User: What is the target, and what sequences do we start from?

Model: The target is an HTH gntR-type domain-containing protein from Falseniella ignava, possibly just one domain of it. The binder is a nanobody.

User: These are the sequences.

Target: MNINSHLPIYEQLKQYFKSEIVSGNLTPGQELPSRRSIAQEFKVNPNTVQRAFKELEEEHIITTDANVPSRVTEDIQIIDALRHTLLQQAMIDFYQLIQQLNISPRTALEALNEFIQQKEEKQ

Starting nanobody: QVQLVESVGGLVQPGDSLRLSCAASGPPYFRYSFAWFRQVPGKEREFVSHIRGDRNTNYADSVEGRFTISRDSAKRTVYLQMNTLAPEDTAAYYCAAGLARYPYSELLTVDASWGQGTLVTVSS

Modelled complex:
Amino acid sequence: MNINSHLPIYEQLKQYFKSEIVSGNLTPGQELPSRRSIAQEFKVNPNTVQRAFKELEEEHIITTDANVPSRVTEDIQIIDALRHTLLQQAMIDFYQLIQQLNISPRTALEALNEFIQQKEEKQ
Amino acid sequence: QVQLVESVGGLVQPGDSLRLSCAASGPPYFRYSFAWFRQVPGKEREFVSHIRGDRNTNYADSVEGRFTISRDSAKRTVYLQMNTLAPEDTAAYYCAAGLARYPYSELLTVDASWGQGTLVTVSS
């Protein structure tokens, strides 16, 4: 995780875990490390980790039972909905950028298609 | 890149047990799945066992029932418990790590991390 200056650290932690969950690097039902372990790993305050985890739990992305580690939700529908939400936000950001650069949506779509094809060919 | 270091293997007799460990360092341990592969000189690496972050496991048919893979997040270590060893288990054993989203069948083709290998010899 790279700490960025524009978002609160607890929000950056939330986005990190959301990304790892939707990509499958953290699988459904997987136990998460302790808040202390995460704080040490990312060099952040444990209370910041606790806030991030509380908000993830409120969004049903993780589950927490008393005296047991937090876990990634087993509900695949929640994970799929989260993936869709993250993709939608990326599209909103992209659309705002092309408006700022005065790039037409058609030109932007062609450029994106070319970019994706180049990435697939280099694989 | 996660760095992987296997324990020292050994020379054992048929029927013996041996436990290998693999220490992982660097990026966060919890985002990886881990596998053991083995290689006899002149042959391709063959799959032995795989463990996911949710602790689901897979085994090659030749070792199922005899070998057990496990992981310990607190120690950042993966283990291979090898029981009832036979001469055909003689090989260099490699620990591998890949991002958990990749199935174990793709570890030889993706940019996975590998240990240096450790020799296990079962006398004939």

Where is the site?

Model: It spans the target's helical residues Tyr16, Phe17, Glu20, Ser23, Glu41 and Phe42, plus loop residues Gly24 to Gln30 and Pro33. Numbering is sequential along each chain, with no antibody scheme. All structures and outcomes here are computed rather than measured, so every verdict on binding is a prediction. Each candidate is compared with the parent, the best design so far, and every swap is in the binder.

User: How does the candidate with aspartate 54 to serine in CDR2 and leucine 99 to glutamine in CDR3 fare?

Model: It is a poorer predicted binder. In the parent, Asp54 rests against the target's Gln30 and Leu99 against its Asn25. The candidate has no reliable pose, and the two swaps cannot be judged separately.

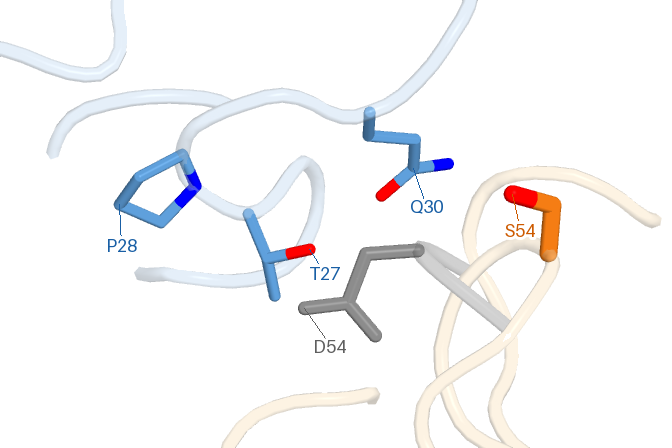
Aspartate 54 to serine, overlaid on the parent's pose near target Thr27, Pro28 and Gln30, with the old side chain gray, the new one orange and target residues blue. Each close-up shows one of several predicted models, with close polar atoms joined by dashes; only those that persist from model to model count as bonds in the text.

User: What about asparagine 58 to glutamate, in CDR2?

Model: The swap is predicted to be deleterious. It adds a negative charge and leaves the pose uncertain, but Asn58 has no lasting contact with the target, so the contacts offer no explanation.

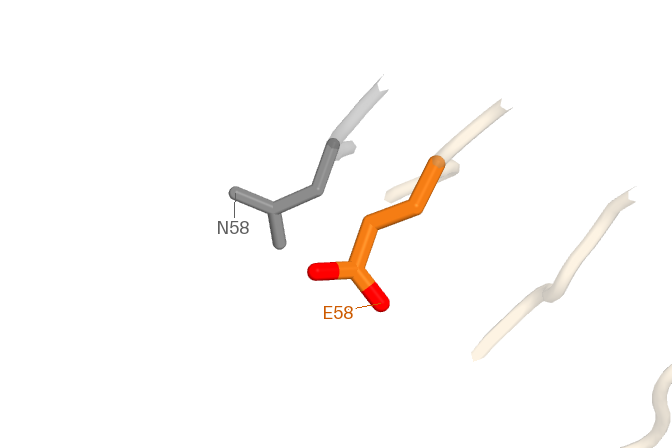
Asparagine 58 to glutamate, with no target residue near enough to draw.

User: And glycine 53 to lysine, in the same loop?

Model: The calculation strongly disfavors it. Gly53 only grazes the target's Gln30, and with lysine no dependable pose emerges. Glycine has no side chain and permits unusual backbone angles, so the loop may need its small size or its flexibility.

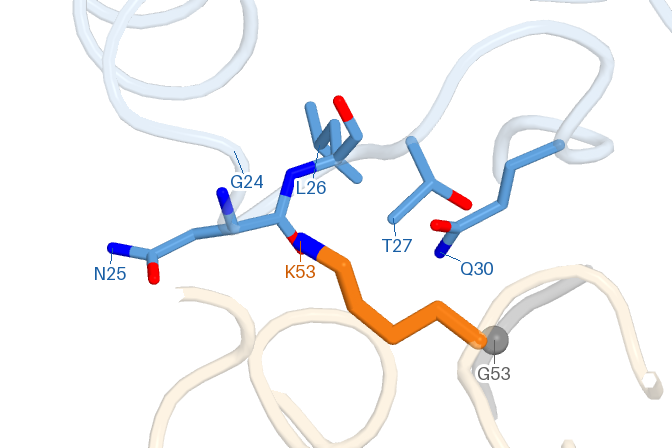
Glycine 53 to lysine, overlaid on the parent's pose near target Asn25, Thr27 and Gln30.

User: What does leucine 99 to threonine do?

Model: It makes a much poorer predicted binder. Leu99 lies against the target's Asn25, whereas the threonine version cannot be placed with confidence. Threonine is polar and branches close to the backbone, which may suit this part of CDR3 badly.

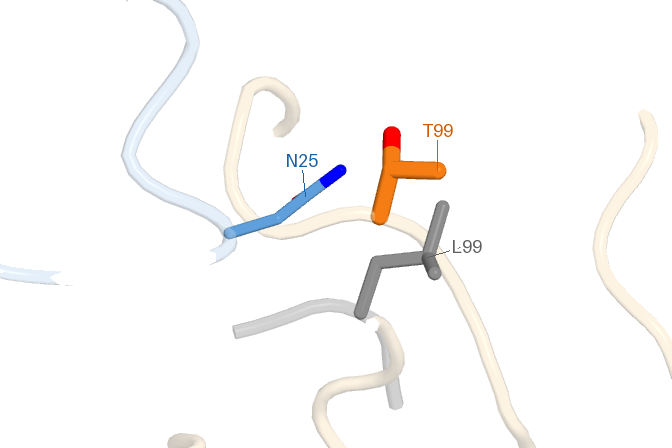
Leucine 99 to threonine, beside target Asn25.

User: Suppose phenylalanine 30 to serine, in CDR1, comes with aspartate 54 to serine.

Model: That candidate underperforms badly in silico. The parent's Phe30 sits among the target's Tyr16, Phe17, Leu26 and Pro33, and its backbone hydrogen-bonds to target Gln30, which Asp54 also touches. No trustworthy pose remains. Serine probably cannot cover that hydrophobic patch, though the swap at 54 may contribute.

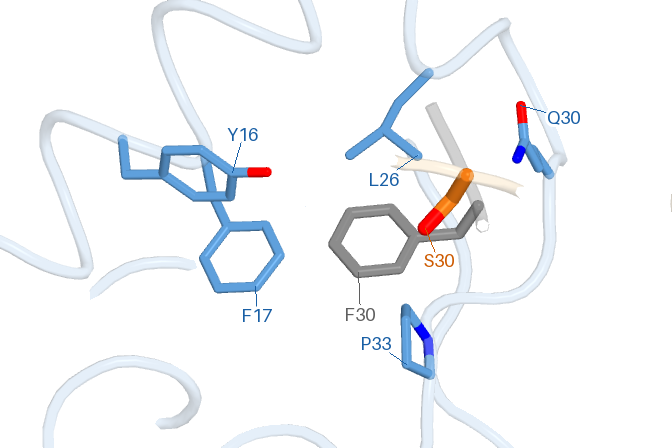
Phenylalanine 30 to serine, with target Tyr16, Phe17, Leu26, Gln30 and Pro33.

User: How about proline 28 to leucine, in CDR1?

Model: This is a better predicted binder, and it becomes the parent. The binder's Pro28 lies against target Glu41 and Phe42. Leucine keeps both, reaches target Tyr16 and adds a hydrogen bond from its backbone to Glu41. Proline lacks a backbone NH, so the gain plausibly comes from supplying that donor along with a longer hydrophobic side chain.

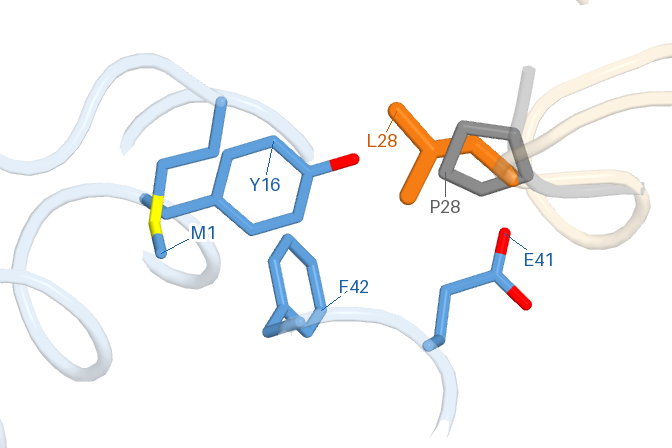
Proline 28 to leucine, with target Tyr16, Glu41 and Phe42.

User: What happens with glycine 26 to tryptophan, also in CDR1?

Model: It is predicted to be harmful. The binder's Gly26 brushes target Glu41, while tryptophan finds no steady partner. Leu28 also loses its packing on target Tyr16 and Glu41, and Phe30 loses target Phe17, suggesting that the bulky ring shifts the loop.

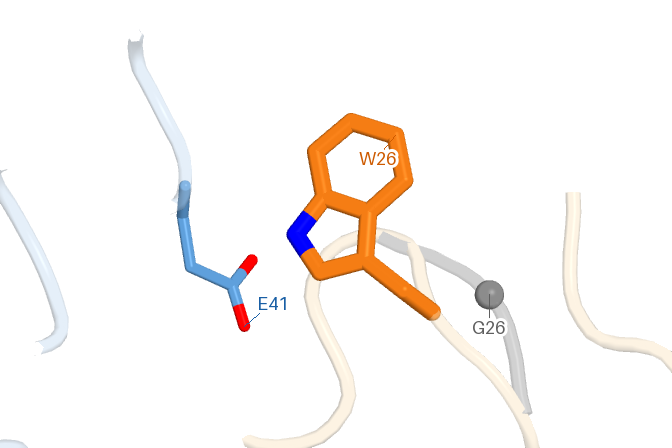
Glycine 26 to tryptophan, near target Glu41.

User: And glycine 26 to serine together with phenylalanine 30 to proline?

Model: The pair is heavily disfavored by the calculation, with no credible pose. Gly26 has only its light touch on target Glu41, but Phe30 provides aromatic packing and a backbone hydrogen bond to target Gln30. That makes proline the likelier cause, although this candidate cannot establish it.

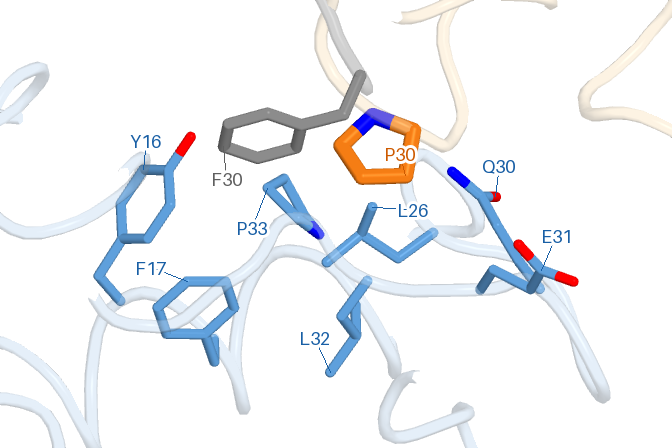
Phenylalanine 30 to proline, overlaid on the parent's pose among target Tyr16, Phe17, Leu26, Gln30 and Pro33.

User: How does aspartate 54 to leucine turn out?

Model: It underperforms in silico. In this parent, Asp54 hydrogen-bonds to the target's Thr27 and leans on its Gln30. Leucine, with a nonpolar side chain, merely skims target Glu31. The binder's Ala100 gains a backbone hydrogen bond to target Asn25, while Phe30 loses target Phe17. The missing polar contact at 54 may be part of the cost.

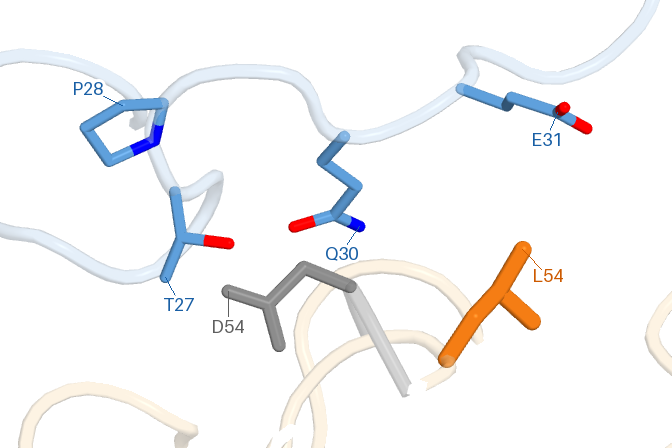
Leucine replacing aspartate 54, near target Thr27, Pro28, Gln30 and Glu31.

User: And aspartate 54 to tyrosine?

Model: That swap is predicted to be neutral, and the parent stays. Tyrosine gives up aspartate's contacts with target Thr27 and Gln30 without forming stable new ones, and CDR1 loses its packing on target Tyr16 and Phe17. Aspartate's hydrogen bond therefore seems dispensable, and the contacts do not explain why tyrosine fares better than leucine.

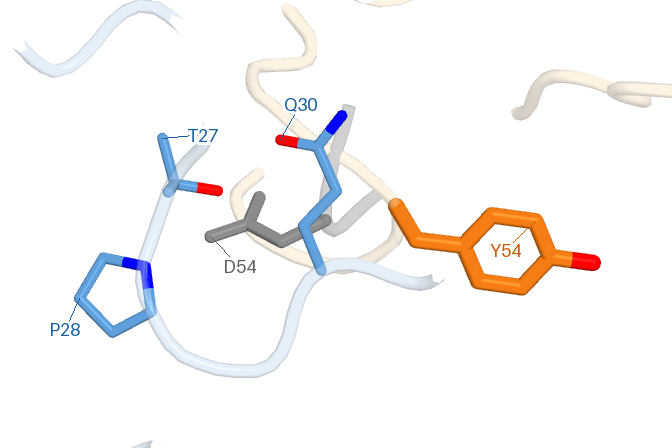
Aspartate 54 to tyrosine, near target Thr27, Pro28 and Gln30.

User: What about arginine 52 to glutamine in CDR2, with alanine 100 to tyrosine in CDR3?

Model: Together they give a far poorer predicted binder. The parent's Arg52 lightly touches target Thr27, and Ala100 nestles against target Asn25. The candidate has no convincing pose. Either the lost charge or crowding by the ring could be responsible.

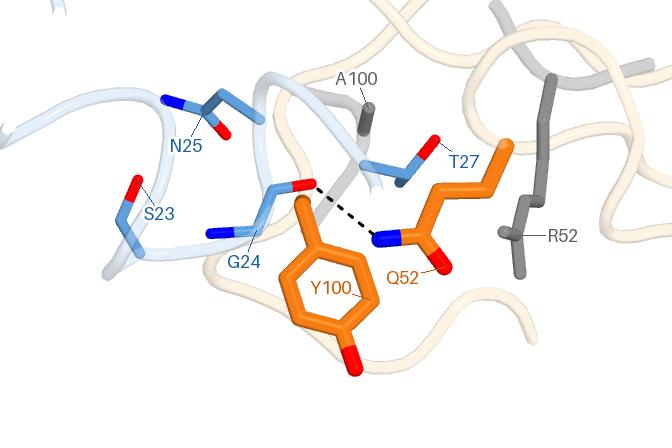
Alanine 100 to tyrosine and arginine 52 to glutamine, with target Ser23, Gly24, Asn25 and Thr27.

User: What does glycine 53 to arginine do?

Model: It is predicted to be highly deleterious. Glycine's faint contact with target Gln30 gives way to an uncertain pose, as with lysine. A long, positively charged side chain seems ill suited to this spot.

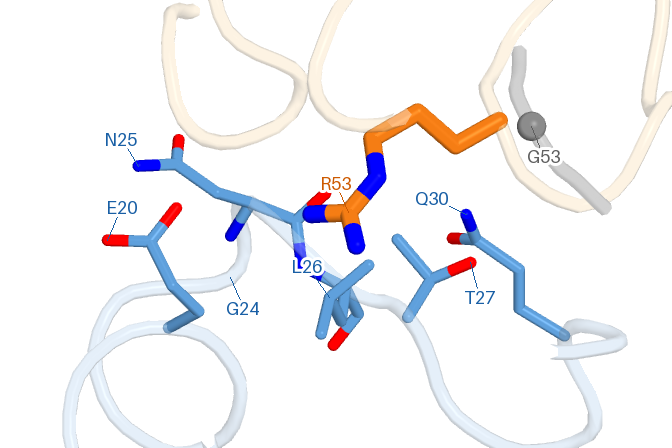
Glycine 53 to arginine, overlaid on the parent's pose near target Glu20, Asn25, Thr27 and Gln30.

User: And aspartate 54 to asparagine?

Model: It outperforms the parent by a wide margin in silico and takes its place. Aspartate hydrogen-bonds to target Thr27 and touches Gln30. Asparagine packs against both, bonds to Thr27 through its own backbone, and adds a hydrogen bond to the backbone of target Pro28. Its amide can donate to a carbonyl, which a charged aspartate cannot, and that may explain the gain. Leu28 loses target Tyr16 and Phe30 loses target Phe17, so those contacts appear expendable.

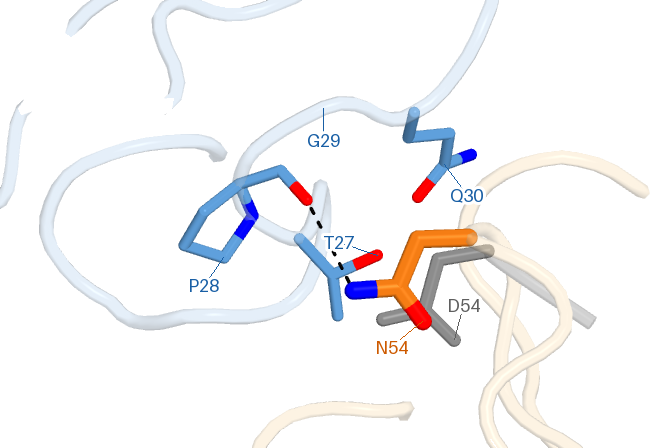
Aspartate 54 to asparagine, with target Thr27, Pro28, Gly29 and Gln30.

User: How do arginine 52 to lysine and, in CDR3, arginine 101 to leucine fare together?

Model: The calculation disfavors them sharply. In the parent, Arg52 rests on target Thr27, while Arg101 lies along target Ser23, Gly24 and Asn25, its backbone hydrogen-bonding to the latter two. The candidate's pose is unreliable. Leucine may match this polar stretch poorly, but lysine could share the blame.

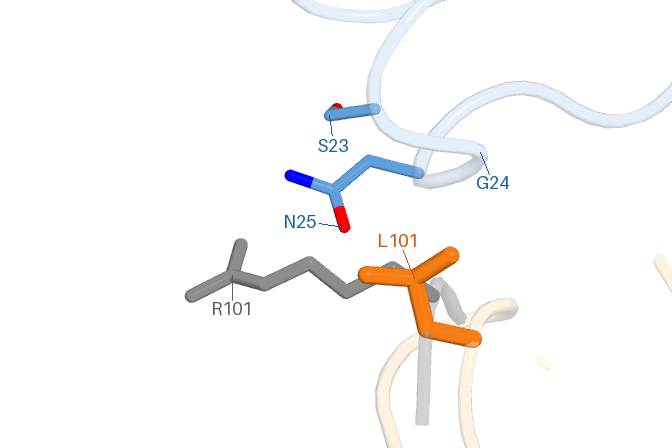
Arginine 101 to leucine, beside target Ser23, Gly24 and Asn25.

User: What about glycine 53 to tryptophan with arginine 55 to asparagine, both in CDR2?

Model: The combination is predicted to be very harmful. Where glycine grazes target Thr27 and Gln30, tryptophan presses on Gln30, and position 55 loses its slight contact with target Glu31. Between them, Asn54 loses its packing and backbone hydrogen bond with Thr27. Bulk at 53 may displace it, though neither swap is isolated here.

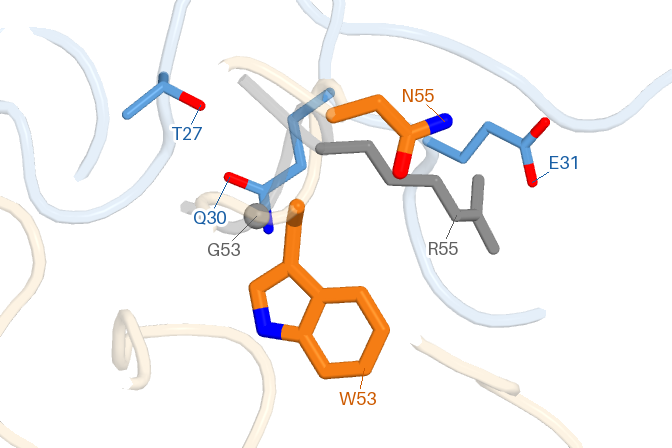
Glycine 53 to tryptophan and arginine 55 to asparagine, with target Thr27, Gln30 and Glu31.

User: And arginine 55 to threonine alone?

Model: The result is a poorer predicted binder. Arg55 just reaches target Glu31, and threonine holds no steady contact. Asn54 trades target Thr27 and Pro28 for packing on Glu31 and a hydrogen bond to its backbone. Arg55 may thus help position its neighbour, perhaps through attraction to that glutamate.

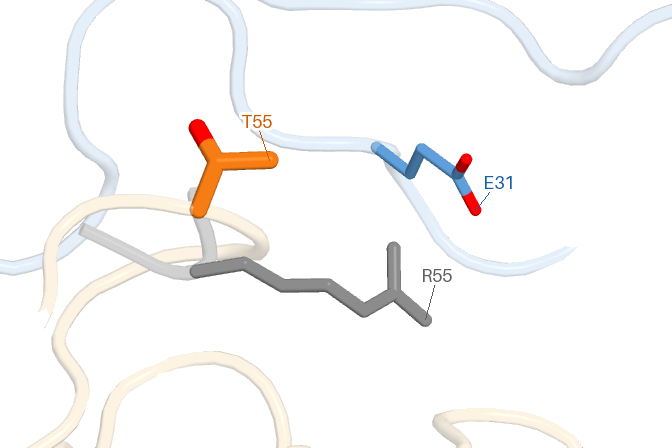
Arginine 55 to threonine, near target Glu31.

User: What comes of glycine 98 to alanine with leucine 99 to proline, in CDR3?

Model: The pair is predicted to be beneficial, and this candidate is the new parent. Position 98 has no steady target contact before or after, and proline touches target Asn25 more lightly than leucine does. However, the binder's Arg31 now packs against Asn25, and Ala100 gains a backbone hydrogen bond to it. Both swaps restrict the backbone and may settle the loop, but neither can be credited alone.

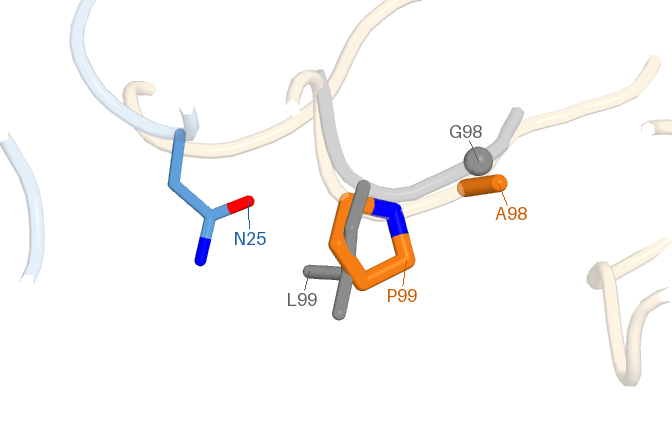
Leucine 99 to proline and glycine 98 to alanine, near target Asn25.

User: And phenylalanine 30 to proline by itself?

Model: It underperforms severely in silico, leaving no reliable pose. The parent's Phe30 lies on target Leu26 and Pro33 and hydrogen-bonds through its backbone to target Gln30. Proline removes both the aromatic ring and the backbone NH, and either loss could matter.

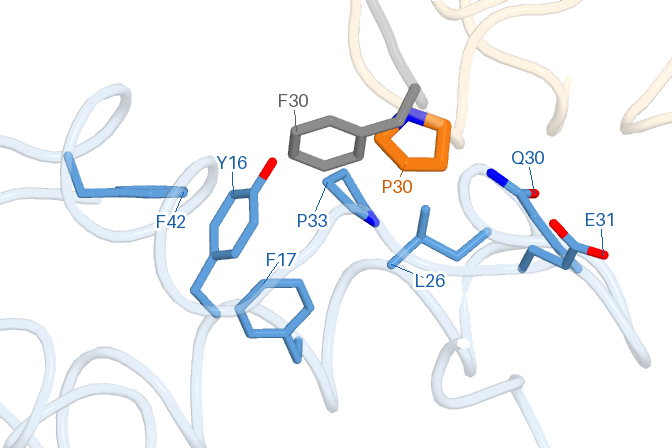
Phenylalanine 30 to proline, overlaid on the parent's pose among target Tyr16, Phe17, Leu26, Gln30 and Pro33.

User: Which design is best overall?

Model: The one carrying proline 28 to leucine, aspartate 54 to asparagine, glycine 98 to alanine and leucine 99 to proline. It is a far better predicted binder than the start, with a confidently modelled interface.

Final nanobody: QVQLVESVGGLVQPGDSLRLSCAASGPLYFRYSFAWFRQVPGKEREFVSHIRGNRNTNYADSVEGRFTISRDSAKRTVYLQMNTLAPEDTAAYYCAAAPARYPYSELLTVDASWGQGTLVTVSS

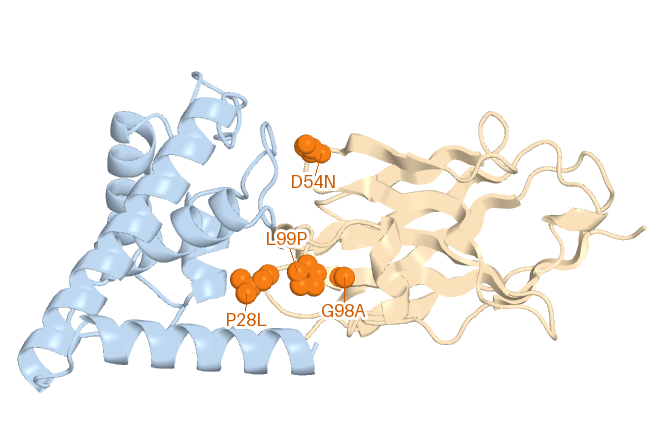
The whole final complex, with the target pale blue, the binder pale orange and the side chains that differ from the start as orange spheres.

User: So what does this target want from a binder?

Model: The predictions favor hydrophobic packing in CDR1 beside hydrogen bonds along the target's loop. The binder's Phe30 covers target Leu26 and Pro33, while Leu28 meets target Phe42 and offers a backbone hydrogen bond to Glu41. In CDR2, the largest gain comes from a small neutral amide, Asn54, against target Thr27, Pro28 and Gln30, with Arg52 also on Thr27.

In CDR3, Ala100 and Arg101 hold target Asn25, apparently helped by the Ala98 and Pro99 pair. The binder's Arg31 and framework Arg76 form salt bridges with target Glu20 and Glu41 respectively, though no swap tests either.

The calculations favor keeping the binder's Phe30, Gly53 and Arg55, and caution against replacing Arg52, Ala100 or Arg101, which are changed only in paired swaps. They disfavor long or bulky side chains at binder position 53, tryptophan at 26, leucine at 54, glutamate at 58 and threonine at 99.